The target is a TfoX/Sxy family protein from Actinomycetes: MAYDEVLADRVREQLEPEGVAAKKMFGGITFMLQGNALANVYEEGLMVRVGPDGMDDALARPGARPFVFRGKEQKGWVVLAEEILDDDVLEDWLTWAMEVTAELPPK

The starting binder is a 120-residue nanobody: QVKLQQSGGGLVQPGGSLRLSCAASESISNALLLGWYRQAPGNQRELVATIFKSGGLVYADSVKGRFTISRDNAKNTVYLQMNNLEPGDTAVYYCNLFQRVDPYSSRRYWGQGTQVTVSS

Predicted structure:
């Protein structure tokens, strides 16, 4: 497993009481609300879904960067480094991700 | 500092209904989420229902189809309508508000708790 387990535990502790399930997937942990991914902990970072309409606002916040996979920006997702995430900031990001994800049809 | 005042609990027979209310001391229109949680003796607090600022809804599987969360922003109040109540719904119910307190962080506020008892 190539992911920050401490960060993953912090995210799990905040999200499990909210009805979010965690699944181990491909060297990381994916967090699912009603069957849709809202966050991933992969390698050394946290990826959160903010949706395409949320990208400009998300990227204006400290420490948020576009998620780039194999040279391609993954629209609707930002990457956050653990070092900038105190618990209140983390909870705010995760709640935003839950809000966006709750608008999606359940799978 | 937001204060949440709960009301509407009580004793009810199986199959009955109750509506819980949670009035906030400040506007709830900017709250990121509003929720209801419950805790039975000897158990951990568990999610019952969440309503997001966007209108998105989450319900615990155990209450789907029986409970409805709603909000009235004009009255700064969140509600939980509980129908077809069962003994397993017996718990203290807590309302919860999650609100941004600065540009990039937020805080949870909890109501005082309301007892719901379902017994014949």
């Amino acid at each position: 497993m190539a992911y920050d387990e401490v960060l993953a535990d912090r995210v799990r502790e905040q999200l499990e009481p909210e009805g979010v399930a965690a699944k181990k997937m491909f060297g990381g942990i994916t967090f699912m609300l009603q069957g849709n991914a809202l966050a991933n902990v992969y390698e050394e970072g946290l990826m959160v879904r903010v949706g395409p309409d949320g990208m400009d606002d998300a990227l204006a916040r400290p420490g948020a960067r576009p998620f780039v996979f194999r040279g391609k920006e993954q629209k609707g997702w930002v990457v956050l480094a653990e070092e900038i995430l105190d618990d209140d900031v983390l909870e705010d990001w995760l709640t935003w991700a839950m809000e966006v994800t709750a608008e999606l049809p359940p799978k | 500092q937001v204060k949440l005042q709960q009301s509407g609990g009580g004793l009810v027979q199986p199959g009955g209904s109750l509506r819980l209310s949670c009035a906030a001391s400040e506007s709830i229109s900017n709250a990121l989420l509003l929720g209801w949680y419950r805790q039975a003796p000897g158990n951990q607090r568990e999610l019952v229902a969440t309503i997001f600022k966007s209108g998105g809804l989450v319900y615990a599987d155990s209450v789907k189809g029986r409970f409805t969360i709603s909000r009235d922003n004009a009255k700064n109040t969140v509600y939980l309508q509980m129908n077809n109540l069962e003994p397993g719904d017996t718990a203290v119910y807590y309302c919860n508000l999650f609100q941004r307190v600065d540009p990039y962080s937020s805080r949870r506020y909890w109501g005082q708790g309301t007892q719901v008892t379902v017994s014949s």

Residues are numbered sequentially along each chain, without an antibody numbering scheme. The site is largely helical and acidic. On the target, Asp88, Glu91, Asp92, Glu99 and Glu103 surround the uncharged Thr95, Met98 and Ala102, while loops add Glu18, Arg61 and Pro62. The nanobody meets this surface with its three CDR loops and part of its framework. All structures and binding outcomes here are computational estimates, and none has been measured.

Q: What happens with K53R in CDR2 and F98R in CDR3?

A: Predicted binding is improved, and this mutant becomes the parent sequence, the base for further changes. Phe98 rested against target Glu91, Asp92 and Thr95, whereas Arg98 forms salt bridges with target Glu18 and Glu91 and a hydrogen bond to Thr95. Binder residue 53 only grazes target Glu99 either way. A positive charge among acids at position 98 is the likelier cause, though the changes come together.

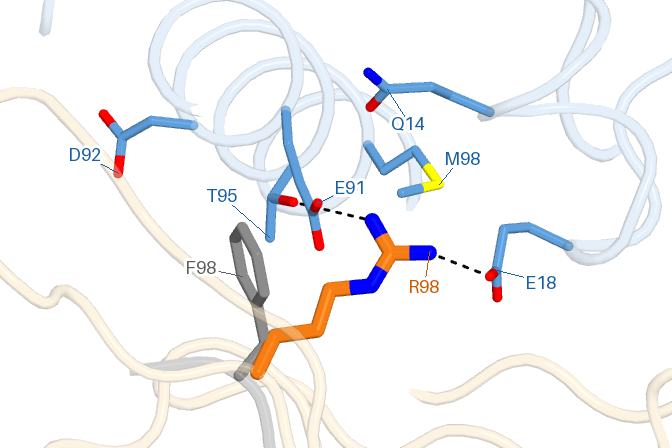
F98R, with the old side chain in gray, the new one in orange, and target residues including Glu18, Glu91 and Thr95 in blue. These views use one predicted model apiece and draw its polar contacts as dashes; the description keeps to bonds found in a majority of the models.

Q: How do S54L in CDR2 and R107K in CDR3 fare?

A: The predicted effect is strongly negative, so the parent sequence stays. Ser54 hydrogen-bonded to target Glu99 and Glu103, and Arg107 paired with target Asp88. Neither replacement holds a steady contact, and the nanobody shifts. Leucine's side chain cannot donate a hydrogen bond and lysine has less reach than arginine, so either could contribute.

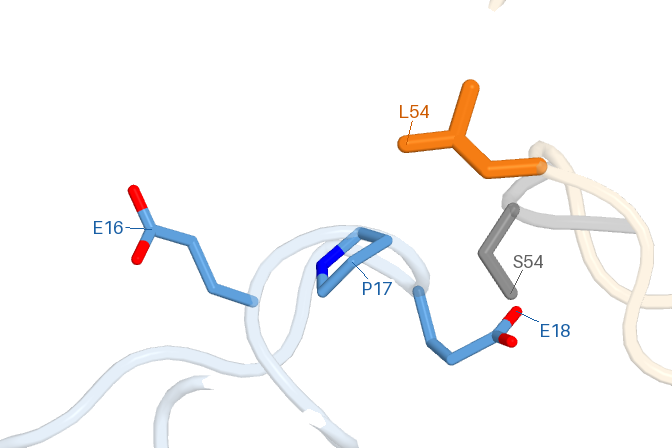
S54L, with the old binder laid onto the new pose, and target Glu16, Pro17 and Glu18.

Q: What about F52H in CDR2 with S106G in CDR3?

A: This is a far poorer predicted binder, and it is dropped. Phe52 lay across target Met98, Glu99 and Ala102, while Ser106 met target Asp88 and Asp92. The mutant cannot be placed reliably, so its contacts are unknown. Histidine is more polar than phenylalanine, and glycine may loosen the loop.

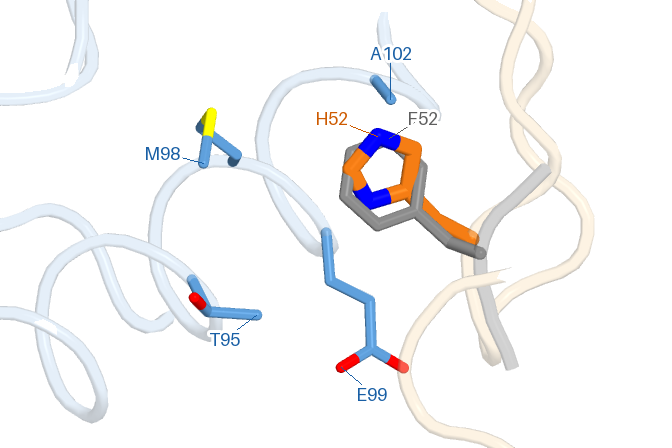
F52H beside target Thr95, Met98, Glu99 and Ala102.

Q: What comes of L33P in CDR1 and Y104M in CDR3?

A: Predicted binding is greatly reduced, and neither change is kept. Tyr104 sat against target Arg61 and Pro62, with a backbone hydrogen bond to Arg61, but Met104 lies against target Val89 instead. Binder residue 33 makes only glancing contact before and after, although proline could distort CDR1. Farther away, binder Ser54 loses its hydrogen bond to target Glu103.

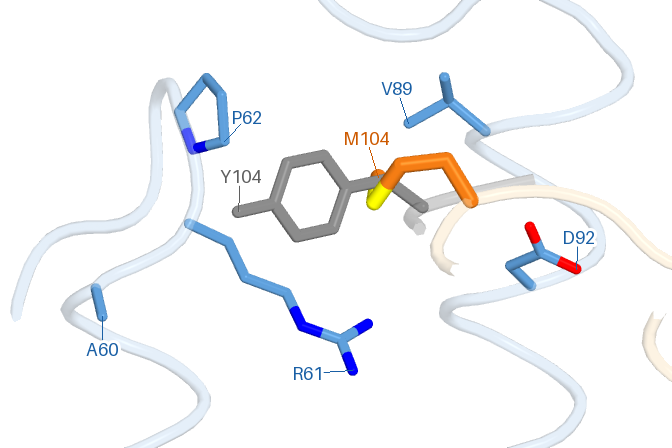
Y104M with target Arg61, Pro62 and Val89.

Q: What if CDR3 takes both R107Y and R108Y?

A: The pair is computed to be very unfavorable and is set aside. Arg107 formed a salt bridge with target Asp88, and Arg108 did so with target Glu18 and Glu91. Tyr107 finds no lasting partner, and Tyr108 offers only a hydrogen bond to Glu18. Removing both positive charges, with none added elsewhere, probably suits this acidic surface poorly.

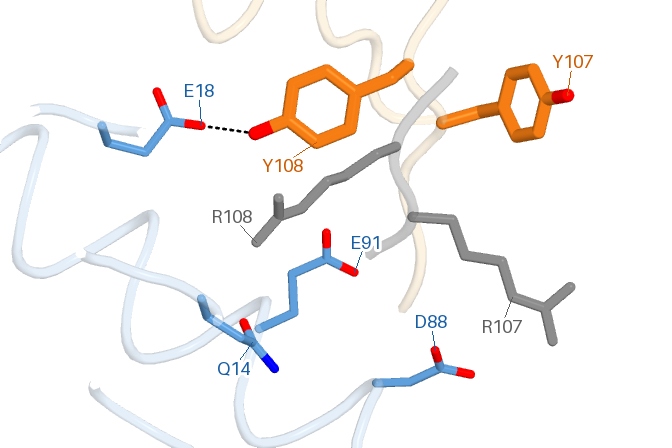
R107Y and R108Y near target Glu18, Asp88 and Glu91.

Q: Where do L33I in CDR1 and T50E in CDR2 lead?

A: They are expected to hurt badly, so the parent sequence stands. Binder Leu33 and Thr50 were both at the fringe of target Glu18, and the mutant has no dependable pose to inspect. Repulsion between the new Glu50 and that acid is plausible, but it cannot be separated from the effect of the isoleucine.

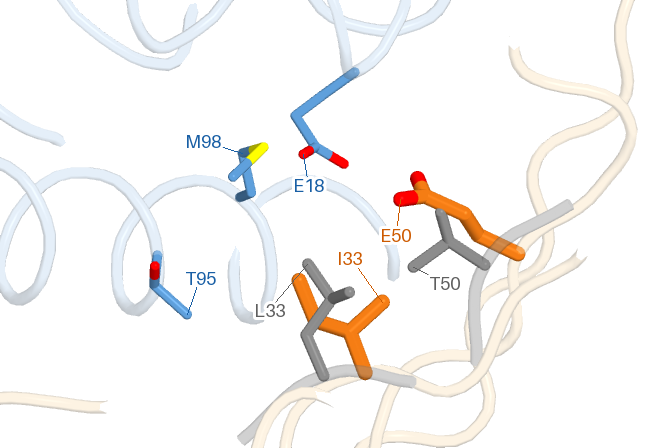
L33I and T50E with target Glu18, Thr95 and Met98.

Q: What does Y104I in CDR3 do alone?

A: It sharply reduces predicted binding and is discarded. Ile104 still touches target Arg61, but the backbone hydrogen bond and the contact with target Pro62 disappear. Binder Tyr37 and Ser54 also lose contacts. A short, branched side chain seems unable to cover this loop as tyrosine does.

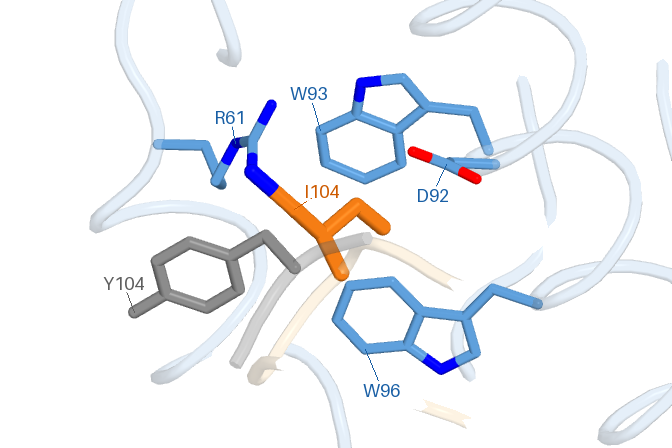
Y104I, with the old binder laid onto the new pose, and target Arg61, Asp92, Trp93 and Trp96.

Q: And R98K, which exchanges one positive CDR3 residue for another?

A: The predicted effect is positive, giving a new parent sequence. Lys98 keeps the salt bridge to target Glu91 and the hydrogen bond to Thr95, but gives up target Glu18. Framework Tyr37 gains contacts with target Pro17, while binder Tyr104 and Arg108 lose some polar contacts. This mixed exchange does not clearly explain the gain.

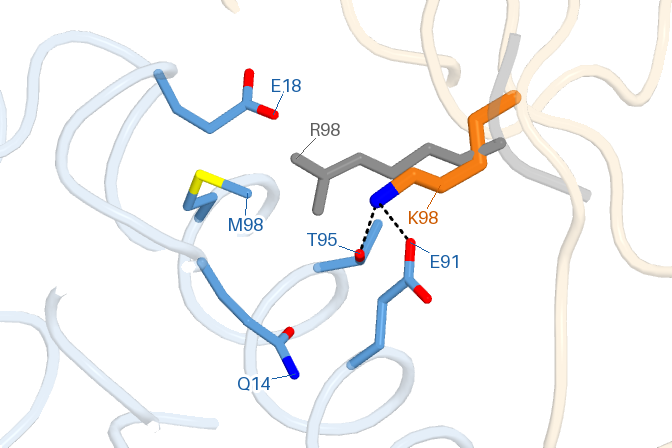
R98K among target Glu18, Glu91 and Thr95.

Q: How does V58I in CDR2 compare?

A: Predicted binding is essentially unchanged, and valine stays. Val58 touched the target's Leu33 and Gln34, and isoleucine retains only the Leu33 contact. The extra carbon appears to add nothing useful here.

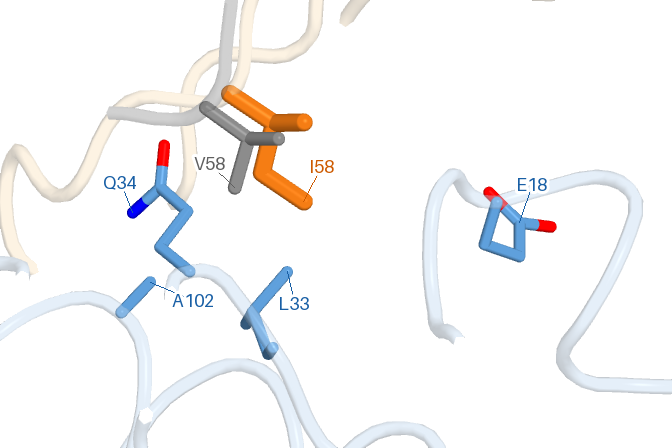
V58I beside target Leu33 and Gln34.

Q: What follows from G56A in CDR2 together with the reversal K98R in CDR3?

A: The result is a better predicted binder, and both changes carry forward. Gly56 scarcely reached target Ala102, but alanine's methyl group settles against it. Arg98 recovers its salt bridge with target Glu18. Since lysine was preferred when position 98 changed alone, the small hydrophobic contact at 56 is the likelier source of the gain.

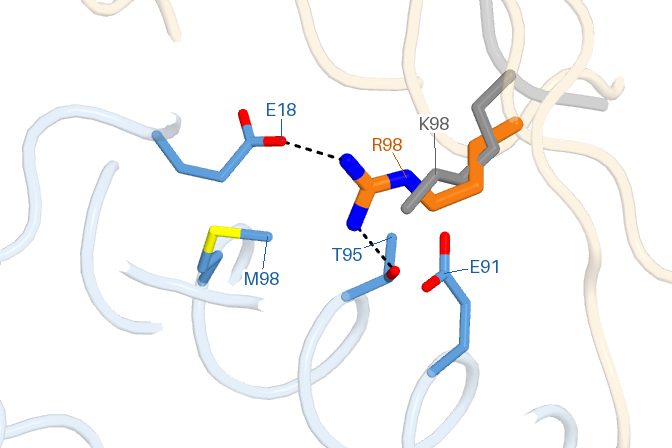
K98R with target Glu18, Glu91, Thr95 and Met98.

Q: What is the effect of S29F in CDR1 and V101E in CDR3?

A: Predicted binding is reduced, so the mutant is passed over. Neither position has a stable target contact before or after, leaving the cause unclear. Binder Arg107 does stop resting against target Asp88, and extra negative charge may be unwelcome near an acidic site.

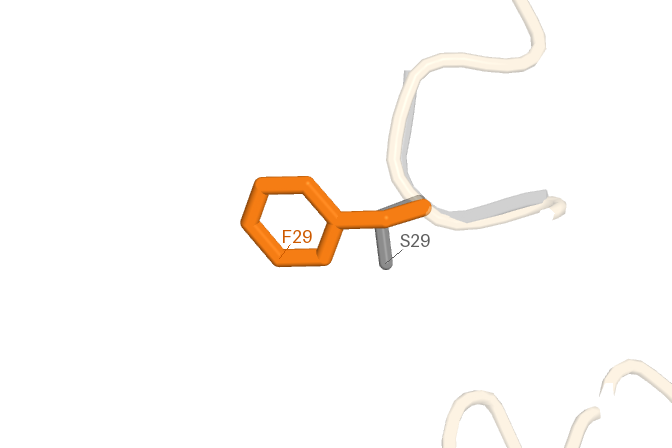
S29F, with no target residue close enough to be drawn.

Q: How do Y104F and S106G play out in CDR3?

A: They are computed to be strongly unfavorable, and the parent sequence is retained. Phe104 keeps tyrosine's contacts with target Arg61 but loses Pro62. Ser106 hydrogen-bonded to the backbone of target Asp88 and Asp92, whereas Gly106 merely brushes Asp92. Either missing hydroxyl, or a more flexible loop, could be responsible.

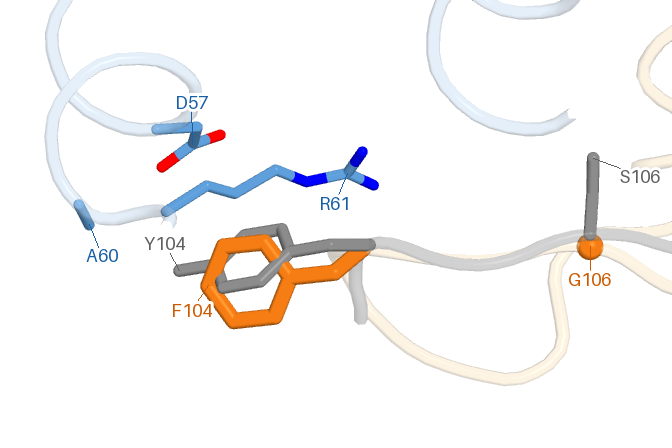
Y104F and S106G, with the old binder laid onto the new pose, and target Asp57, Ala60 and Arg61.

Q: What about S105P and R108N in the same loop?

A: Predicted binding is much reduced, and both are left behind. Pro105 touches target Asp88 as serine did. Asn108 makes a hydrogen bond to target Glu91 in place of arginine's salt bridges with Glu18 and Glu91. Binder Arg100 also loses its salt bridge with target Asp92, so a loop reshaped by proline may matter as much as the lost charge.

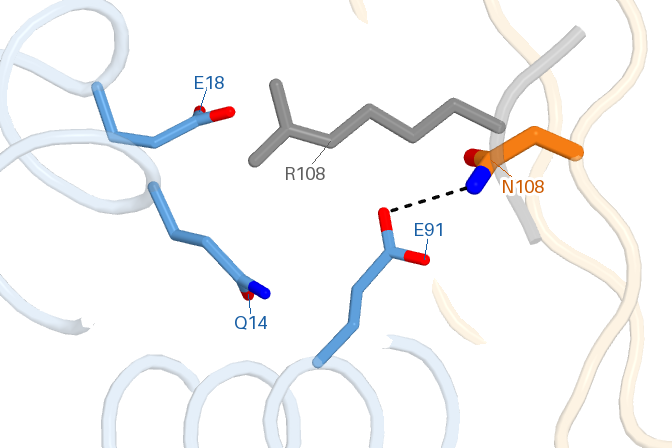
R108N near target Gln14, Glu18 and Glu91.

Q: What does F52M in CDR2 do by itself?

A: It makes a far poorer predicted binder, so phenylalanine remains. Met52 touches the same target residues, Met98, Glu99 and Ala102, yet binder Leu33, Ser54 and Arg108 each lose contacts. A flat, rigid ring may seat the nanobody in a way that a flexible chain cannot.

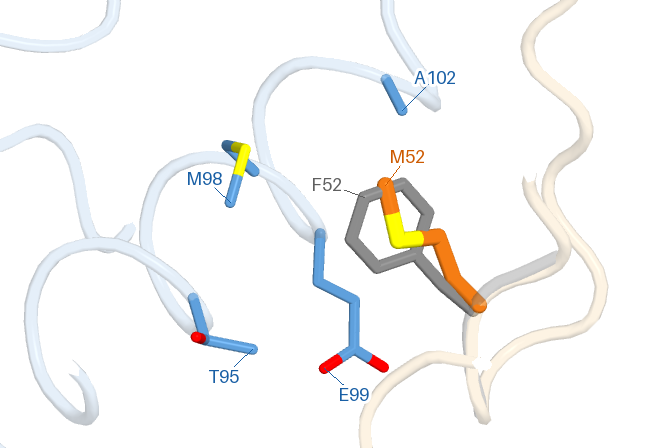
F52M against target Met98, Glu99 and Ala102.

Q: What happens when S54R in CDR2 is paired with R108A in CDR3?

A: The combination is expected to help, and it becomes the parent sequence. Arg54 keeps the backbone hydrogen bond to target Glu99 and turns serine's side-chain hydrogen bonds into salt bridges with Glu99 and Glu103. Ala108 gives up the salt bridges with target Glu18 and Glu91, but binder Ser106 and Arg107 now hydrogen-bond to Glu91. These gains appear to outweigh the loss of Arg108.

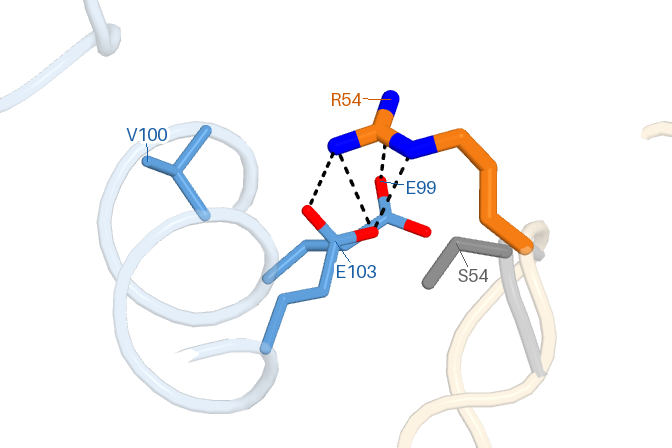
S54R beside target Glu99, Val100 and Glu103.

Q: How does a mutant with V58T in CDR2 and Y104R in CDR3 do?

A: The predicted effect is heavily negative, and it is not adopted. No trustworthy pose emerges, so only the old contacts offer clues. Threonine brings a polar group to where valine met the target's Leu33, and Arg104 could be repelled by target Arg61, against which tyrosine lay.

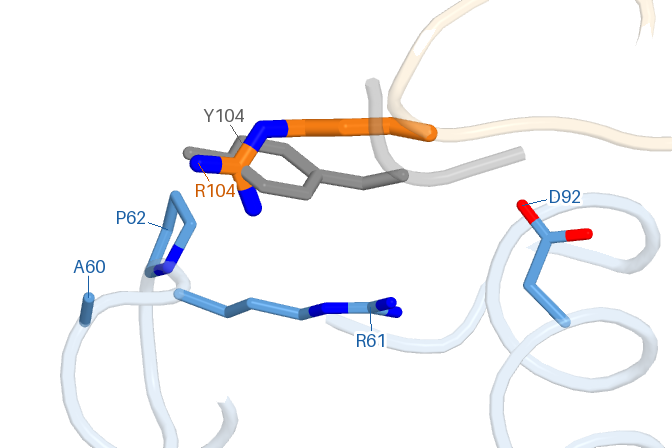
Y104R with target Ala60, Arg61, Pro62 and Asp92.

Q: What do G55K in CDR2 and A108V in CDR3 bring?

A: Predicted binding is steeply reduced, and the parent sequence holds. Gly55 only skimmed target Glu99, as Ala108 did target Glu91, and the mutant's placement is too uncertain to explain the result. The CDR2 turn may need glycine's backbone freedom, or valine may fit CDR3 poorly.

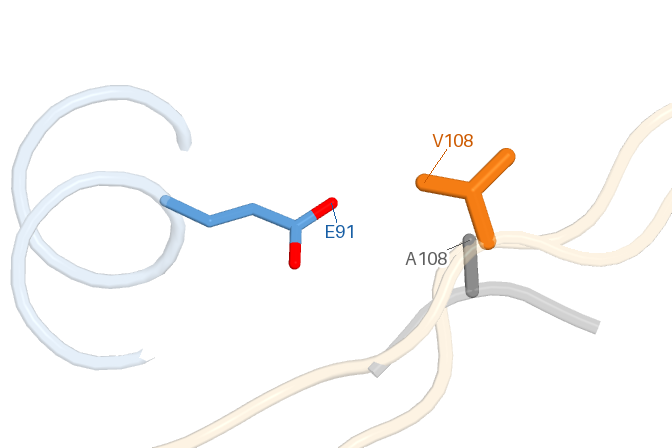
A108V next to target Glu91.

Q: What results from R54S and V58L, both in CDR2?

A: The mutant is computed to be unfavorable and is not kept. Ser54 returns to hydrogen bonds with target Glu99 and Glu103 in place of salt bridges. Leu58 reaches target Gln34 as well as target Leu33, but binder Ala56 loses touch with target Ala102. The result fits a preference for arginine at 54, though leucine may share the blame.

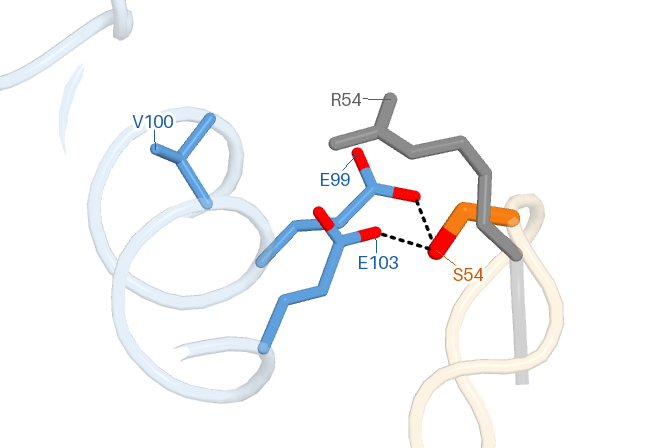
R54S with target Glu99, Val100 and Glu103.

The best design carries K53R, S54R, G56A, F98R and R108A, and is a far better predicted binder than the start, with a confidently modelled interface: QVKLQQSGGGLVQPGGSLRLSCAASESISNALLLGWYRQAPGNQRELVATIFRRGALVYADSVKGRFTISRDNAKNTVYLQMNNLEPGDTAVYYCNLRQRVDPYSSRAYWGQGTQVTVSS

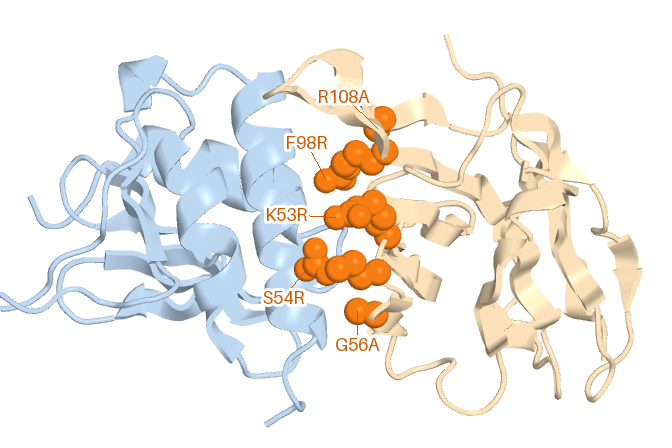
The whole final complex, with the target in pale blue, the binder in pale orange and the side chains that differ from the start as orange spheres.

Against this target, the predictions favor positive side chains placed where they can pair with acids. Binder Arg54 meets target Glu99 and Glu103, arginine or lysine at binder position 98 meets target Glu91, and binder Arg100 and Arg107 meet target Asp92 and Asp88, respectively. Placement seems to matter more than total charge, since Arg108 can go when Arg54 arrives, while mutants adding positive charge at 55 or 104 fare poorly.

The predictions also favor keeping the binder's aromatic anchors, Phe52 over target Met98, Glu99 and Ala102, and Tyr104 against target Arg61 and Pro62. Small hydrophobic residues suit binder positions 56 and 58, Ser106 ties CDR3 to the target helix with hydrogen bonds, and framework Tyr37 and Leu47 hold target Glu18.

The clearest changes to avoid are those that replace the rings at 52 or 104 with nonaromatic side chains. With less certainty, because they come in pairs, the predictions also argue against new acids at 50 or 101, proline at 33 or 105, leucine at 54, glycine at 106 and the loss of Arg107 from the binder.